Biochemist: The target is a BlaI/MecI/CopY family transcriptional regulator from Lactobacillales: MSAEESTKKAQDILSLYNILKEKVIPNLNSVSGIQFLDFIFSAPIFKAEQVSENLKISKRTTYTLLNKLIDKGYLSTDNAQRNKTYYCPQLLSIVQ

The starting binder is a nanobody, numbered sequentially rather than by an antibody scheme: QVQLVESGGGLVQAGGSLRLSCAASGFTSNDYTGHWYRQAPGKEREWVAAISSEGGTTHYADSVKGRFTISRDNAKNTVYLQMNSLKPEDTAVYYCNVQKTESEEYTYSYWGQGTQVTVSA

Computed backbone of the complex, before any changes:
């Protein structure tokens, strides 16, 4: 990967982050929204347990945040019955 | 039973257009997100576009921005992908994916069987 490609990817990641911060996080109605956003960008493929442990929030609050982002199309899952993997397709499309 | 049926694929020349449809049945409501993915032979499946349950928020992979438009008609339980300015690189099987939250802890993902899109030079 060239330095120019890495710079563009970093710019695209920052742009996506700012969109989510400004347009989505306020609508989550959660004091943990910014922490949640930061977590997604640090671990774009993750488990619900990682969110609850890293943000120090309940499982109920965790699933509420995850499901709100899924409803808006920002997160997807792997359709596992147990221990689902969550991911952000927009972020992965930039870094892949 | 939830069932997704894609249609609208086919053979088209570069620069042409196709409209894909994904008819969703078995849902009691339209509170699901819609997605399109594609997979070319020998490659990993890639995400193409997403649309929120109410239709007001859309997202696109960079490779298709400006050329593809995802939409939905909730009265018909159908998700669409309008594909314009098609390129040979868009050749793939296109899959509809729908995600619905059934409970606090469970979100289910459903997939169609796919429709072939072939773009010739």
């Amino acid at each position: 990967m060239s330095a120019e490609e890495s710079t563009k990817k970093a710019q695209d990641i920052l742009s996506l982050y700012n969109i989510l911060k400004e347009k989505v996080i306020p609508n989550l109605n959660s004091v943990s929204g910014i922490q949640f956003l930061d977590f997604i960008f640090s671990a774009p493929i993750f488990k619900a347990e990682q969110v609850s442990e890293n943000l120090k929030i309940s499982k109920r609050t965790t699933y509420t945040l995850l499901n709100k982002l899924i409803d808006k199309g920002y997160l997807s899952t792997d359709n596992a019955q147990r221990n689902k993997t969550y991911y952000c397709p927009q972020l992965l499309s930039i870094v892949q | 039973q939830v069932q997704l049926v894609e249609s609208g694929g086919g053979l088209v020349q570069a620069g042409g257009s196709l409209r894909l449809s994904c008819a969703a049945s078995g849902f009691t409501s339209n509170d699901y997100t819609g997605h399109w993915y594609r997979q070319a032979p020998g490659k990993e499946r890639e995400w193409v576009a997403a649309i929120s349950s109410e239709g007001g928020t859309t997202h696109y992979a960079d490779s298709v921005k400006g050329r593809f438009t995802i939409s939905r008609d909730n009265a018909k339980n159908t998700v669409y992908l309008q594909m314009n300015s098609l390129k040979p690189e868009d050749t793939a099987v296109y899959y509809c994916n729908v995600q619905k939250t059934e409970s606090e802890e469970y979100t289910y993902s459903y997939w169609g069987q796919g429709t072939q899109v072939t773009v010739s030079a």

Where does it sit?

Structural biologist: On the target's helical stretch from Arg60 to Lys72, the loop residues that follow, and the area around Pro89 and Gln90. Every structure and binding outcome here is computed, not measured.

Biochemist: Take Thr33→Ser in CDR1, where threonine rests against the target's Asp71. Is the mutant a stronger or weaker candidate?

Structural biologist: Neither; predicted binding is equivalent, and Thr33 stays. Serine still touches Asp71 and hydrogen-bonds to the target's Ile70 backbone, so the methyl group seems dispensable.

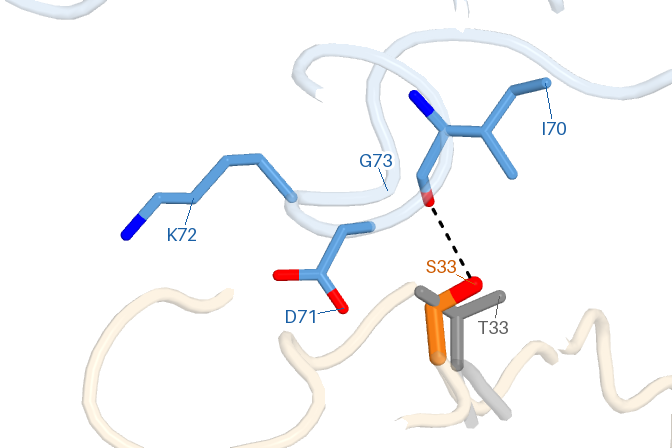
Thr33→Ser beside target Ile70 and Asp71, with the old side chain gray, the new one orange and target residues blue. Only one of the repeated predictions is pictured each time, with dashes for its possible hydrogen bonds; only those that persist from model to model count as bonds in the text.

Biochemist: Tyr108 in CDR3 has no persistent target contact. True or false: Tyr108→Arg weakens predicted binding.

Structural biologist: True, so it is dropped. The mutant has no reliable placement on the target, and the contacts don't explain why.

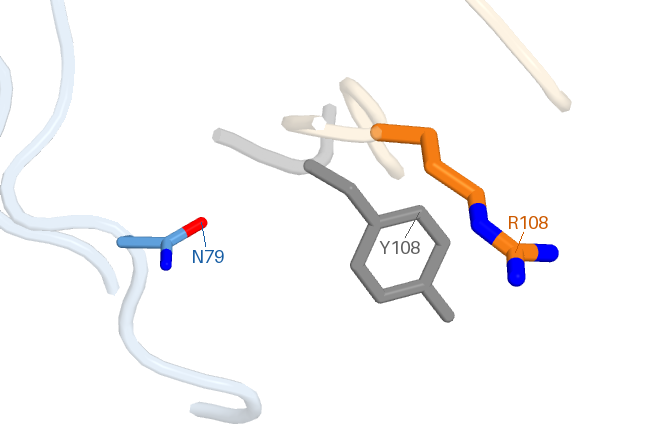
Tyr108→Arg near target Asn79.

Biochemist: Ser52 in CDR2 lies against the target's Lys72, and Glu105 in CDR3 against its Tyr63. How is binding affected by Ser52→Phe with Glu105→Asp?

Structural biologist: Very negatively, in the prediction, and neither is kept. No dependable complex emerges. The ring may crowd Lys72, or the shorter acid may miss Tyr63; the pair can't separate these possibilities.

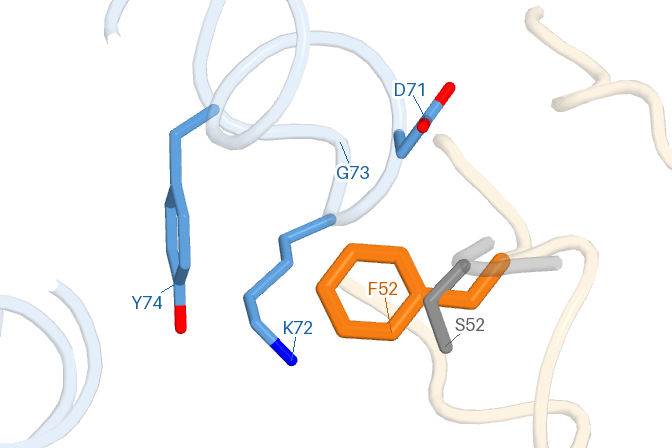
Ser52→Phe near target Asp71 through Tyr74.

Biochemist: Thr107 in CDR3 hydrogen-bonds to the target's Asn67, touches Ile70 and bonds to Lys84 through its own backbone. What happens with Thr107→Leu?

Structural biologist: Predicted binding deteriorates and the docking becomes uncertain, so threonine stays. Leucine is larger and has no hydroxyl for Asn67, and either could matter.

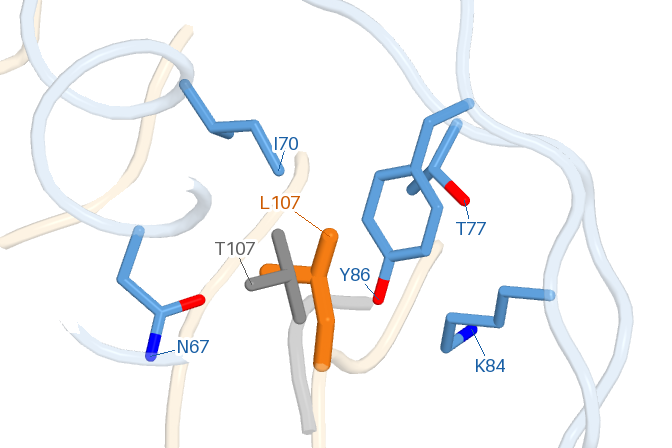
Thr107→Leu among target Asn67, Ile70, Thr77 and Lys84.

Biochemist: Is Ser52→Lys alone, beside the target's Lys72, an improvement over the best design so far?

Structural biologist: No, it's a predicted step backward, with no convincing placement. A long, positive side chain next to another lysine probably brings crowding and repulsion.

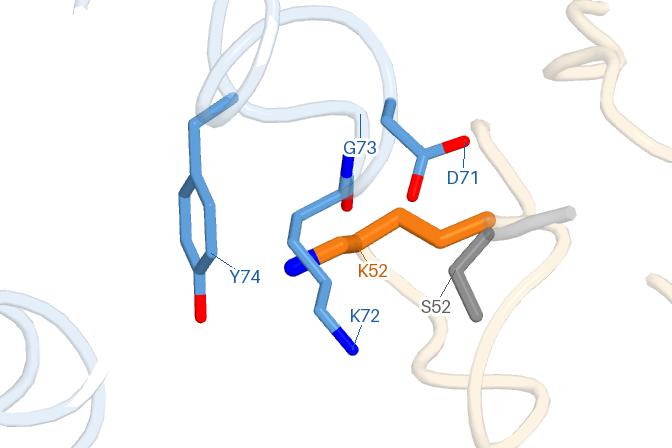
Ser52→Lys overlaid on the earlier design's pose, near target Asp71 and Lys72.

Biochemist: Would Thr33→Tyr, at the contact with the target's Asp71, make a stronger or weaker candidate?

Structural biologist: Weaker, by prediction, and the complex is poorly defined. Since serine is tolerated, the ring is probably too big. The starting design stands.

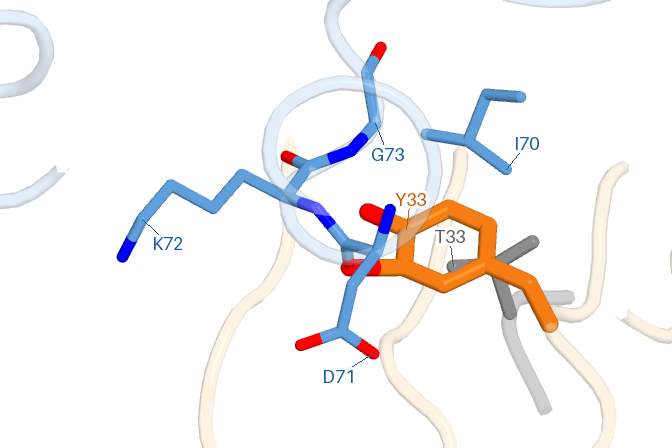
Thr33→Tyr near target Ile70 through Gly73.

Biochemist: Ala50 in CDR2 only grazes the target's Gly73. True or false: Ala50→Phe weakens predicted binding.

Structural biologist: False, it becomes much stronger, and this is now the best design so far. The ring lies on the target's Lys72 and Gly73, plausibly filling space beside the glycine. The binder's Thr107 and Ser109 also reach target Thr77. In exchange, its Trp47 leaves target Ser93, Ser52 leaves Lys72, and Ser53 loses a backbone bond to Asp71.

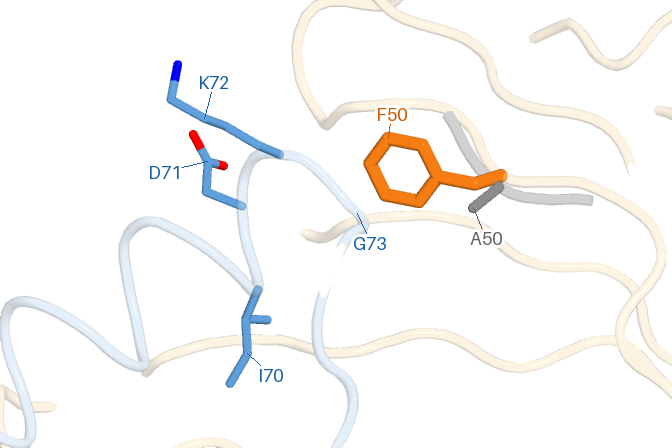
Ala50→Phe beside target Lys72 and Gly73.

Biochemist: Ser109 in CDR3 now hydrogen-bonds to the target's Thr77 backbone and touches Asp78. How does Ser109→Asn affect binding?

Structural biologist: Negatively, in the model, so serine stays. Asparagine bonds to the target's Thr77, Asp78 and Asn79, and binder Gln99 gains a bond to Ser76. But the binder's Thr107 loses target Asn67 and Ile70, so the new bonds may come at the expense of CDR3's fit.

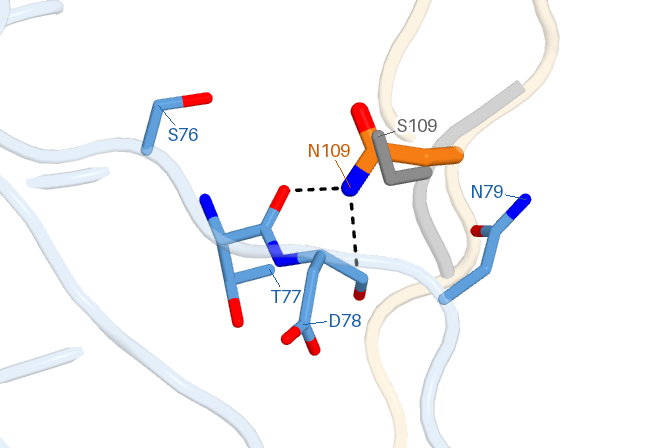
Ser109→Asn beside target Thr77, Asp78 and Asn79.

Biochemist: Gln99 in CDR3 rests on the target's Ser76 and bonds to the Thr77 backbone. What happens with Gln99→Asn?

Structural biologist: Binding is expected to deteriorate, so glutamine stays. Asparagine merely brushes the target's Ile70 and Ser76. One methylene shorter, its amide apparently can't reach Thr77.

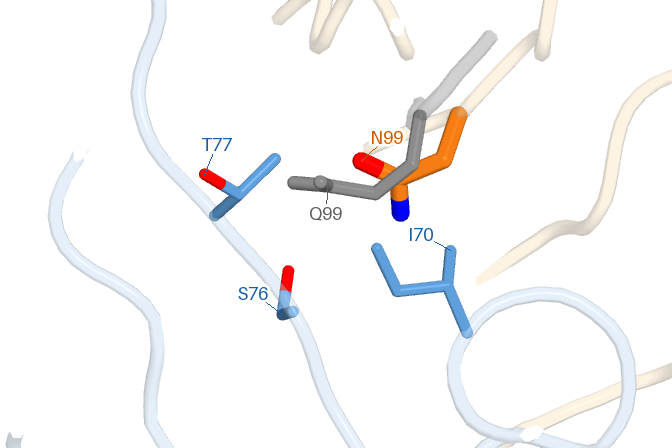
Gln99→Asn near target Ile70, Ser76 and Thr77.

Biochemist: Ser52 now just skims the target's Asp71, while Thr101 in CDR3 rests on its Asn67. Is Ser52→Ala with Thr101→Val an improvement?

Structural biologist: Yes, a predicted improvement, and both carry forward. Each keeps its predecessor's contact, and the binder's Ser103 backbone gains a bond to target Asn67. Shedding hydroxyls may make these positions easier to bury, but neither edit can be credited alone.

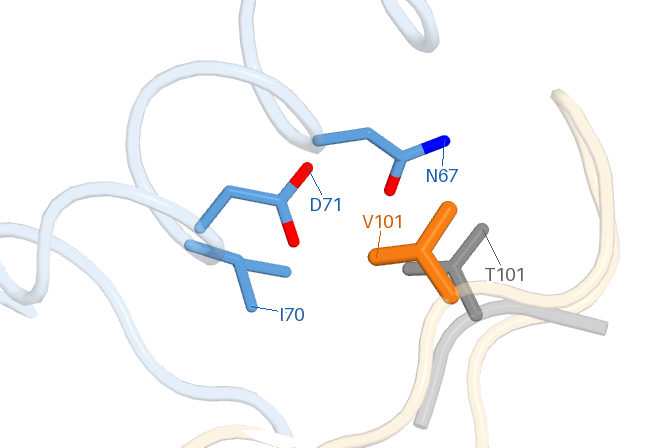
Thr101→Val beside target Asn67, Ile70 and Asp71.

Biochemist: Thr33 touches the target's Asp71, and Val101 its Asn67. Would Thr33→Ser with Val101→Pro be stronger or weaker?

Structural biologist: Neither; it is modelled as equivalent and isn't adopted. Serine grazes target Ile70 and proline grazes Asp71. The binder's Ser103 loses its bond to Asn67, and Glu104 its packing on Arg60. Why those losses cost so little is unclear.

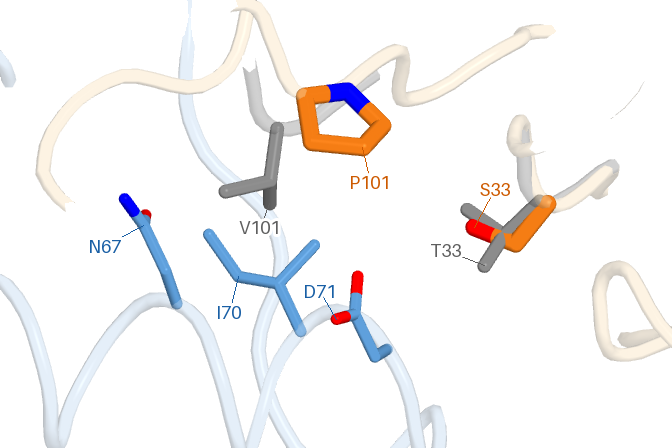
Val101→Pro and Thr33→Ser near target Asn67, Ile70 and Asp71.

Biochemist: Thr33 still rests on the target's Asp71. True or false: Thr33→Tyr weakens predicted binding in this background.

Structural biologist: True, by a large margin, so it is discarded. Again no reliable complex forms, consistent with too little room for a ring.

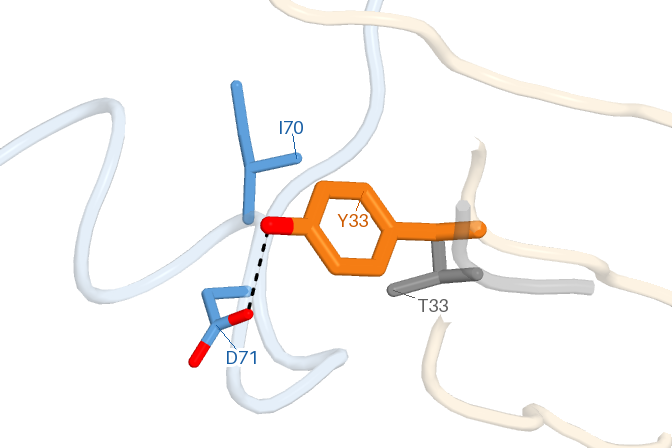
Thr33→Tyr beside target Ile70 and Asp71.

Biochemist: Ser109 still meets the target's Thr77 backbone and Asp78. How does Ser109→Asn affect binding now?

Structural biologist: Negatively, the prediction says, so it isn't kept. Asparagine holds both contacts and adds target Asn79, while binder Gln99 bonds to Ser76. Thr107 loses nothing this time, so its earlier losses can't be the whole explanation, and the contacts offer no other.

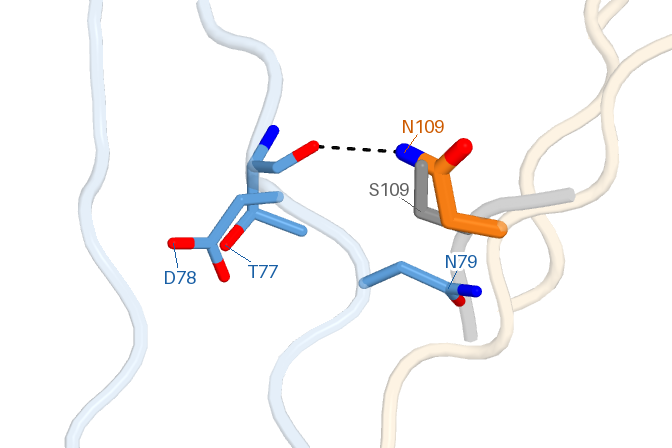
Ser109→Asn near target Thr77 through Asn79.

Biochemist: Glu54 in CDR2 began with a salt bridge to the target's Lys72, but has no lasting contact in the best design so far. What happens with Glu54→Tyr?

Structural biologist: Predicted binding deteriorates sharply, with no trustworthy docking, so glutamate stays. Its charge may help even at a distance, though the contacts don't establish that.

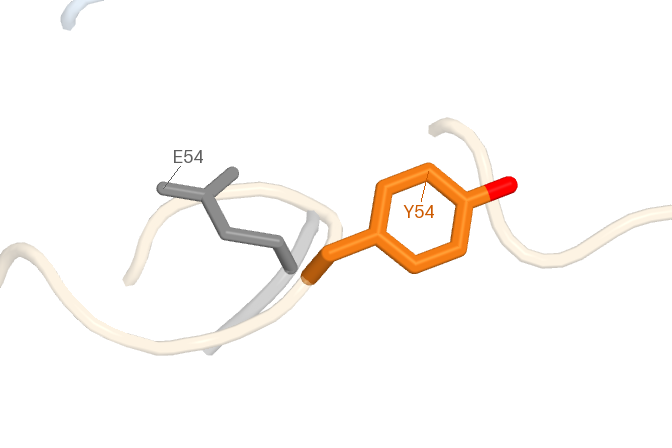
Glu54→Tyr, with no target residue close enough to draw.

Biochemist: Is Ser109→Asp, at that contact with the target's Thr77 and Asp78, an improvement?

Structural biologist: No, it's a large predicted step backward, and the placement is uncertain. Aspartate lacks serine's hydrogen-bond donor and puts a negative charge near Asp78. Since neutral asparagine also loses, size may matter too.

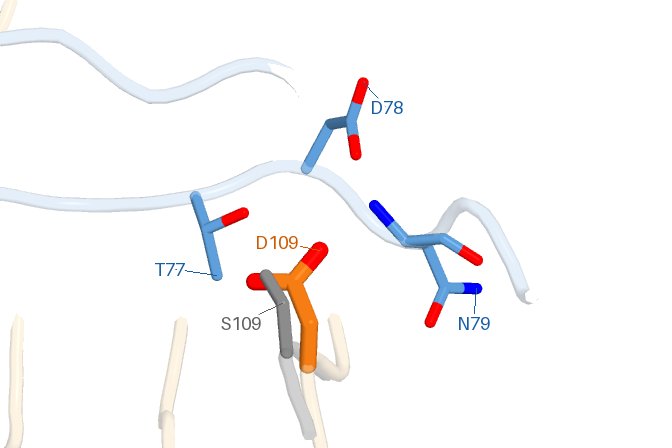
Ser109→Asp near target Thr77, Asp78 and Asn79.

Biochemist: Phe50 covers the target's Lys72 and Gly73, and Val101 touches its Asn67. Would reverting both, Phe50→Ala with Val101→Thr, be stronger or weaker?

Structural biologist: Weaker, as computed, so both residues stay. Alanine hardly reaches Gly73, while threonine keeps Asn67. The binder's Thr33, Trp47 and Ala52 gain contacts with target Ile70, Ser93 and Lys72 respectively, but its His59 and Ser109 lose packing on Gln90 and Asp78. Either edit could be responsible.

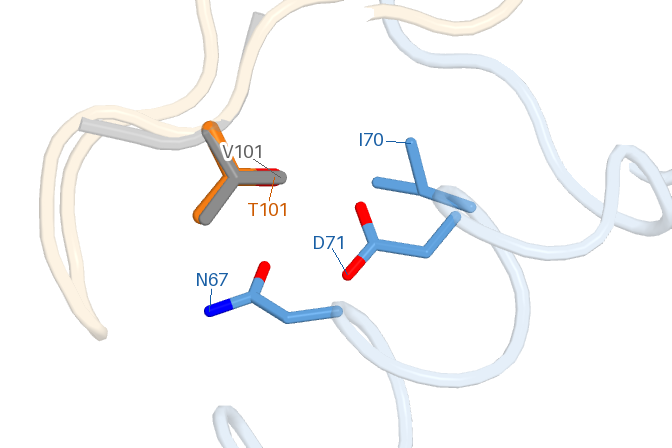
Val101→Thr near target Asn67, Ile70 and Asp71.

Biochemist: Ser53 in CDR2 currently has no stable target contact. True or false: Ser53→Ala weakens predicted binding.

Structural biologist: False, it strengthens it, giving a new best design so far. Alanine makes no stable contact either, and framework Tyr37 loses its bond to target Tyr87. The contacts don't explain the gain; a change in the loop's preferred shape is possible.

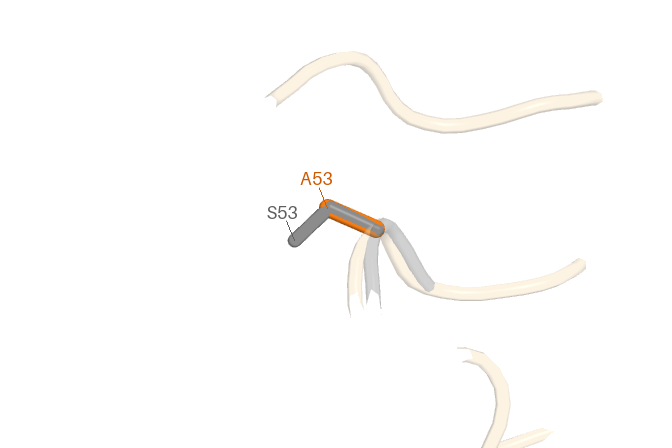
Ser53→Ala, with no target residue near enough to show.

Biochemist: Ser103 in CDR3 bonds through its backbone to the target's Asn67. How is binding affected by Ser103→Asn?

Structural biologist: Very negatively, in the model, so serine stays. Asparagine only brushes Asn67, and binder Val101 loses its packing on target Ile70, although the Tyr37 bond to target Tyr87 returns. The new side chain may shift the loop, disturbing a backbone contact.

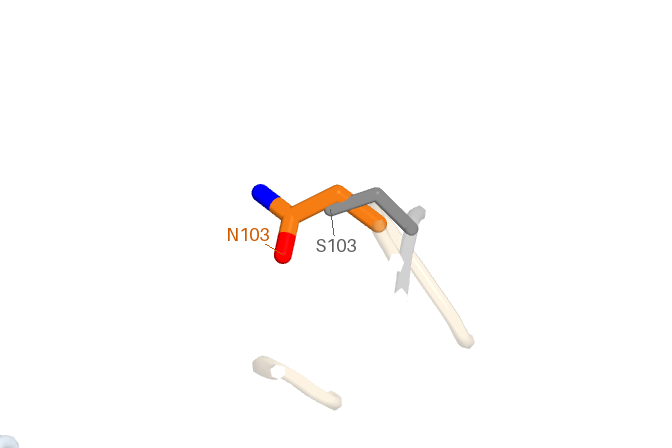
Ser103→Asn, with no target residue within drawing range.

Biochemist: What happens with Phe50→Ala alone, removing the ring from the target's Lys72 and Gly73?

Structural biologist: Predicted binding improves, and the edit is kept. Ala50 scarcely touches Gly73, but the binder's Ala52 now meets target Lys72, and Ala53 bonds backbone to backbone with Asp71. Its Thr33 trades packing on Asp71 for a bond to the Ile70 backbone, while His59 loses contacts with target Tyr74 and Gln90. With Ala52, Ala53 and Val101 present, removing the ring seems to let CDR2 settle closer. The ring's value evidently depends on the rest of the binder.

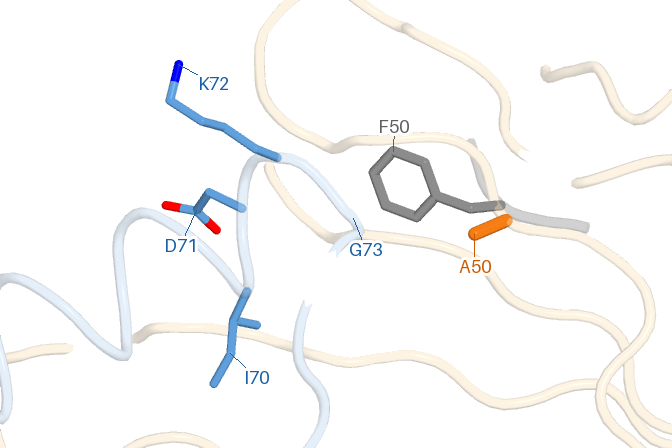
Phe50→Ala near target Ile70 through Gly73.

Biochemist: Which design is best overall?

Structural biologist: That last mutant, carrying Ser52→Ala, Ser53→Ala and Thr101→Val relative to the start. It has a confidently modelled interface and is predicted to bind far better than the starting design: QVQLVESGGGLVQAGGSLRLSCAASGFTSNDYTGHWYRQAPGKEREWVAAIAAEGGTTHYADSVKGRFTISRDNAKNTVYLQMNSLKPEDTAVYYCNVQKVESEEYTYSYWGQGTQVTVSA

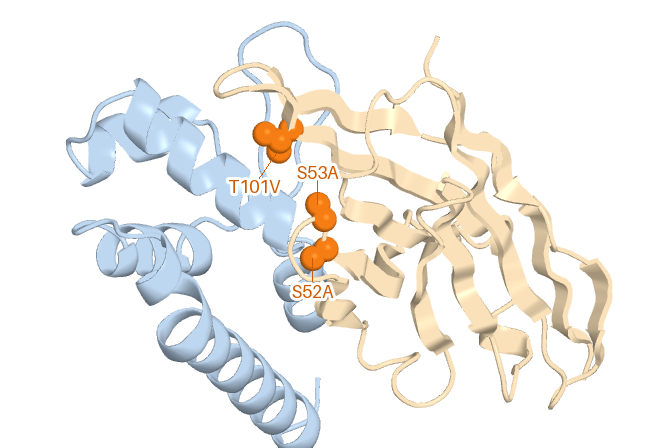
The final complex, with the target pale blue, the binder pale orange and side chains that differ from the start as orange spheres.

Biochemist: So what does this target want from a binder?

Structural biologist: The predictions favor a close fit around the target's Ile70 to Gly73, using small side chains: threonine or serine at binder position 33, and alanine at 52 and 53. Position 50 favors phenylalanine in the starting context but alanine in the final one. The binder's Glu54 pairs with target Lys72, His59 bonds to that lysine's backbone, and Trp47 covers Pro89 and Gln90.

In CDR3, they favor compact, nonpolar Val101 against the target's Asn67, Ile70 and Asp71, with Ser103 and Thr107 hydrogen-bonding to Asn67. The binder's Glu104 forms a salt bridge with target Arg60, and Glu105 rests on Tyr63. The target's Thr77 backbone is best met by glutamine's reach at 99 and serine's small hydroxyl at 109.

They disfavor tyrosine at binder positions 33 and 54, lysine at 52, asparagine at 99, 103 and 109, leucine at 107, arginine at 108, and especially aspartate at 109, beside the target's Asp78. Extra contacts alone don't ensure better predicted binding.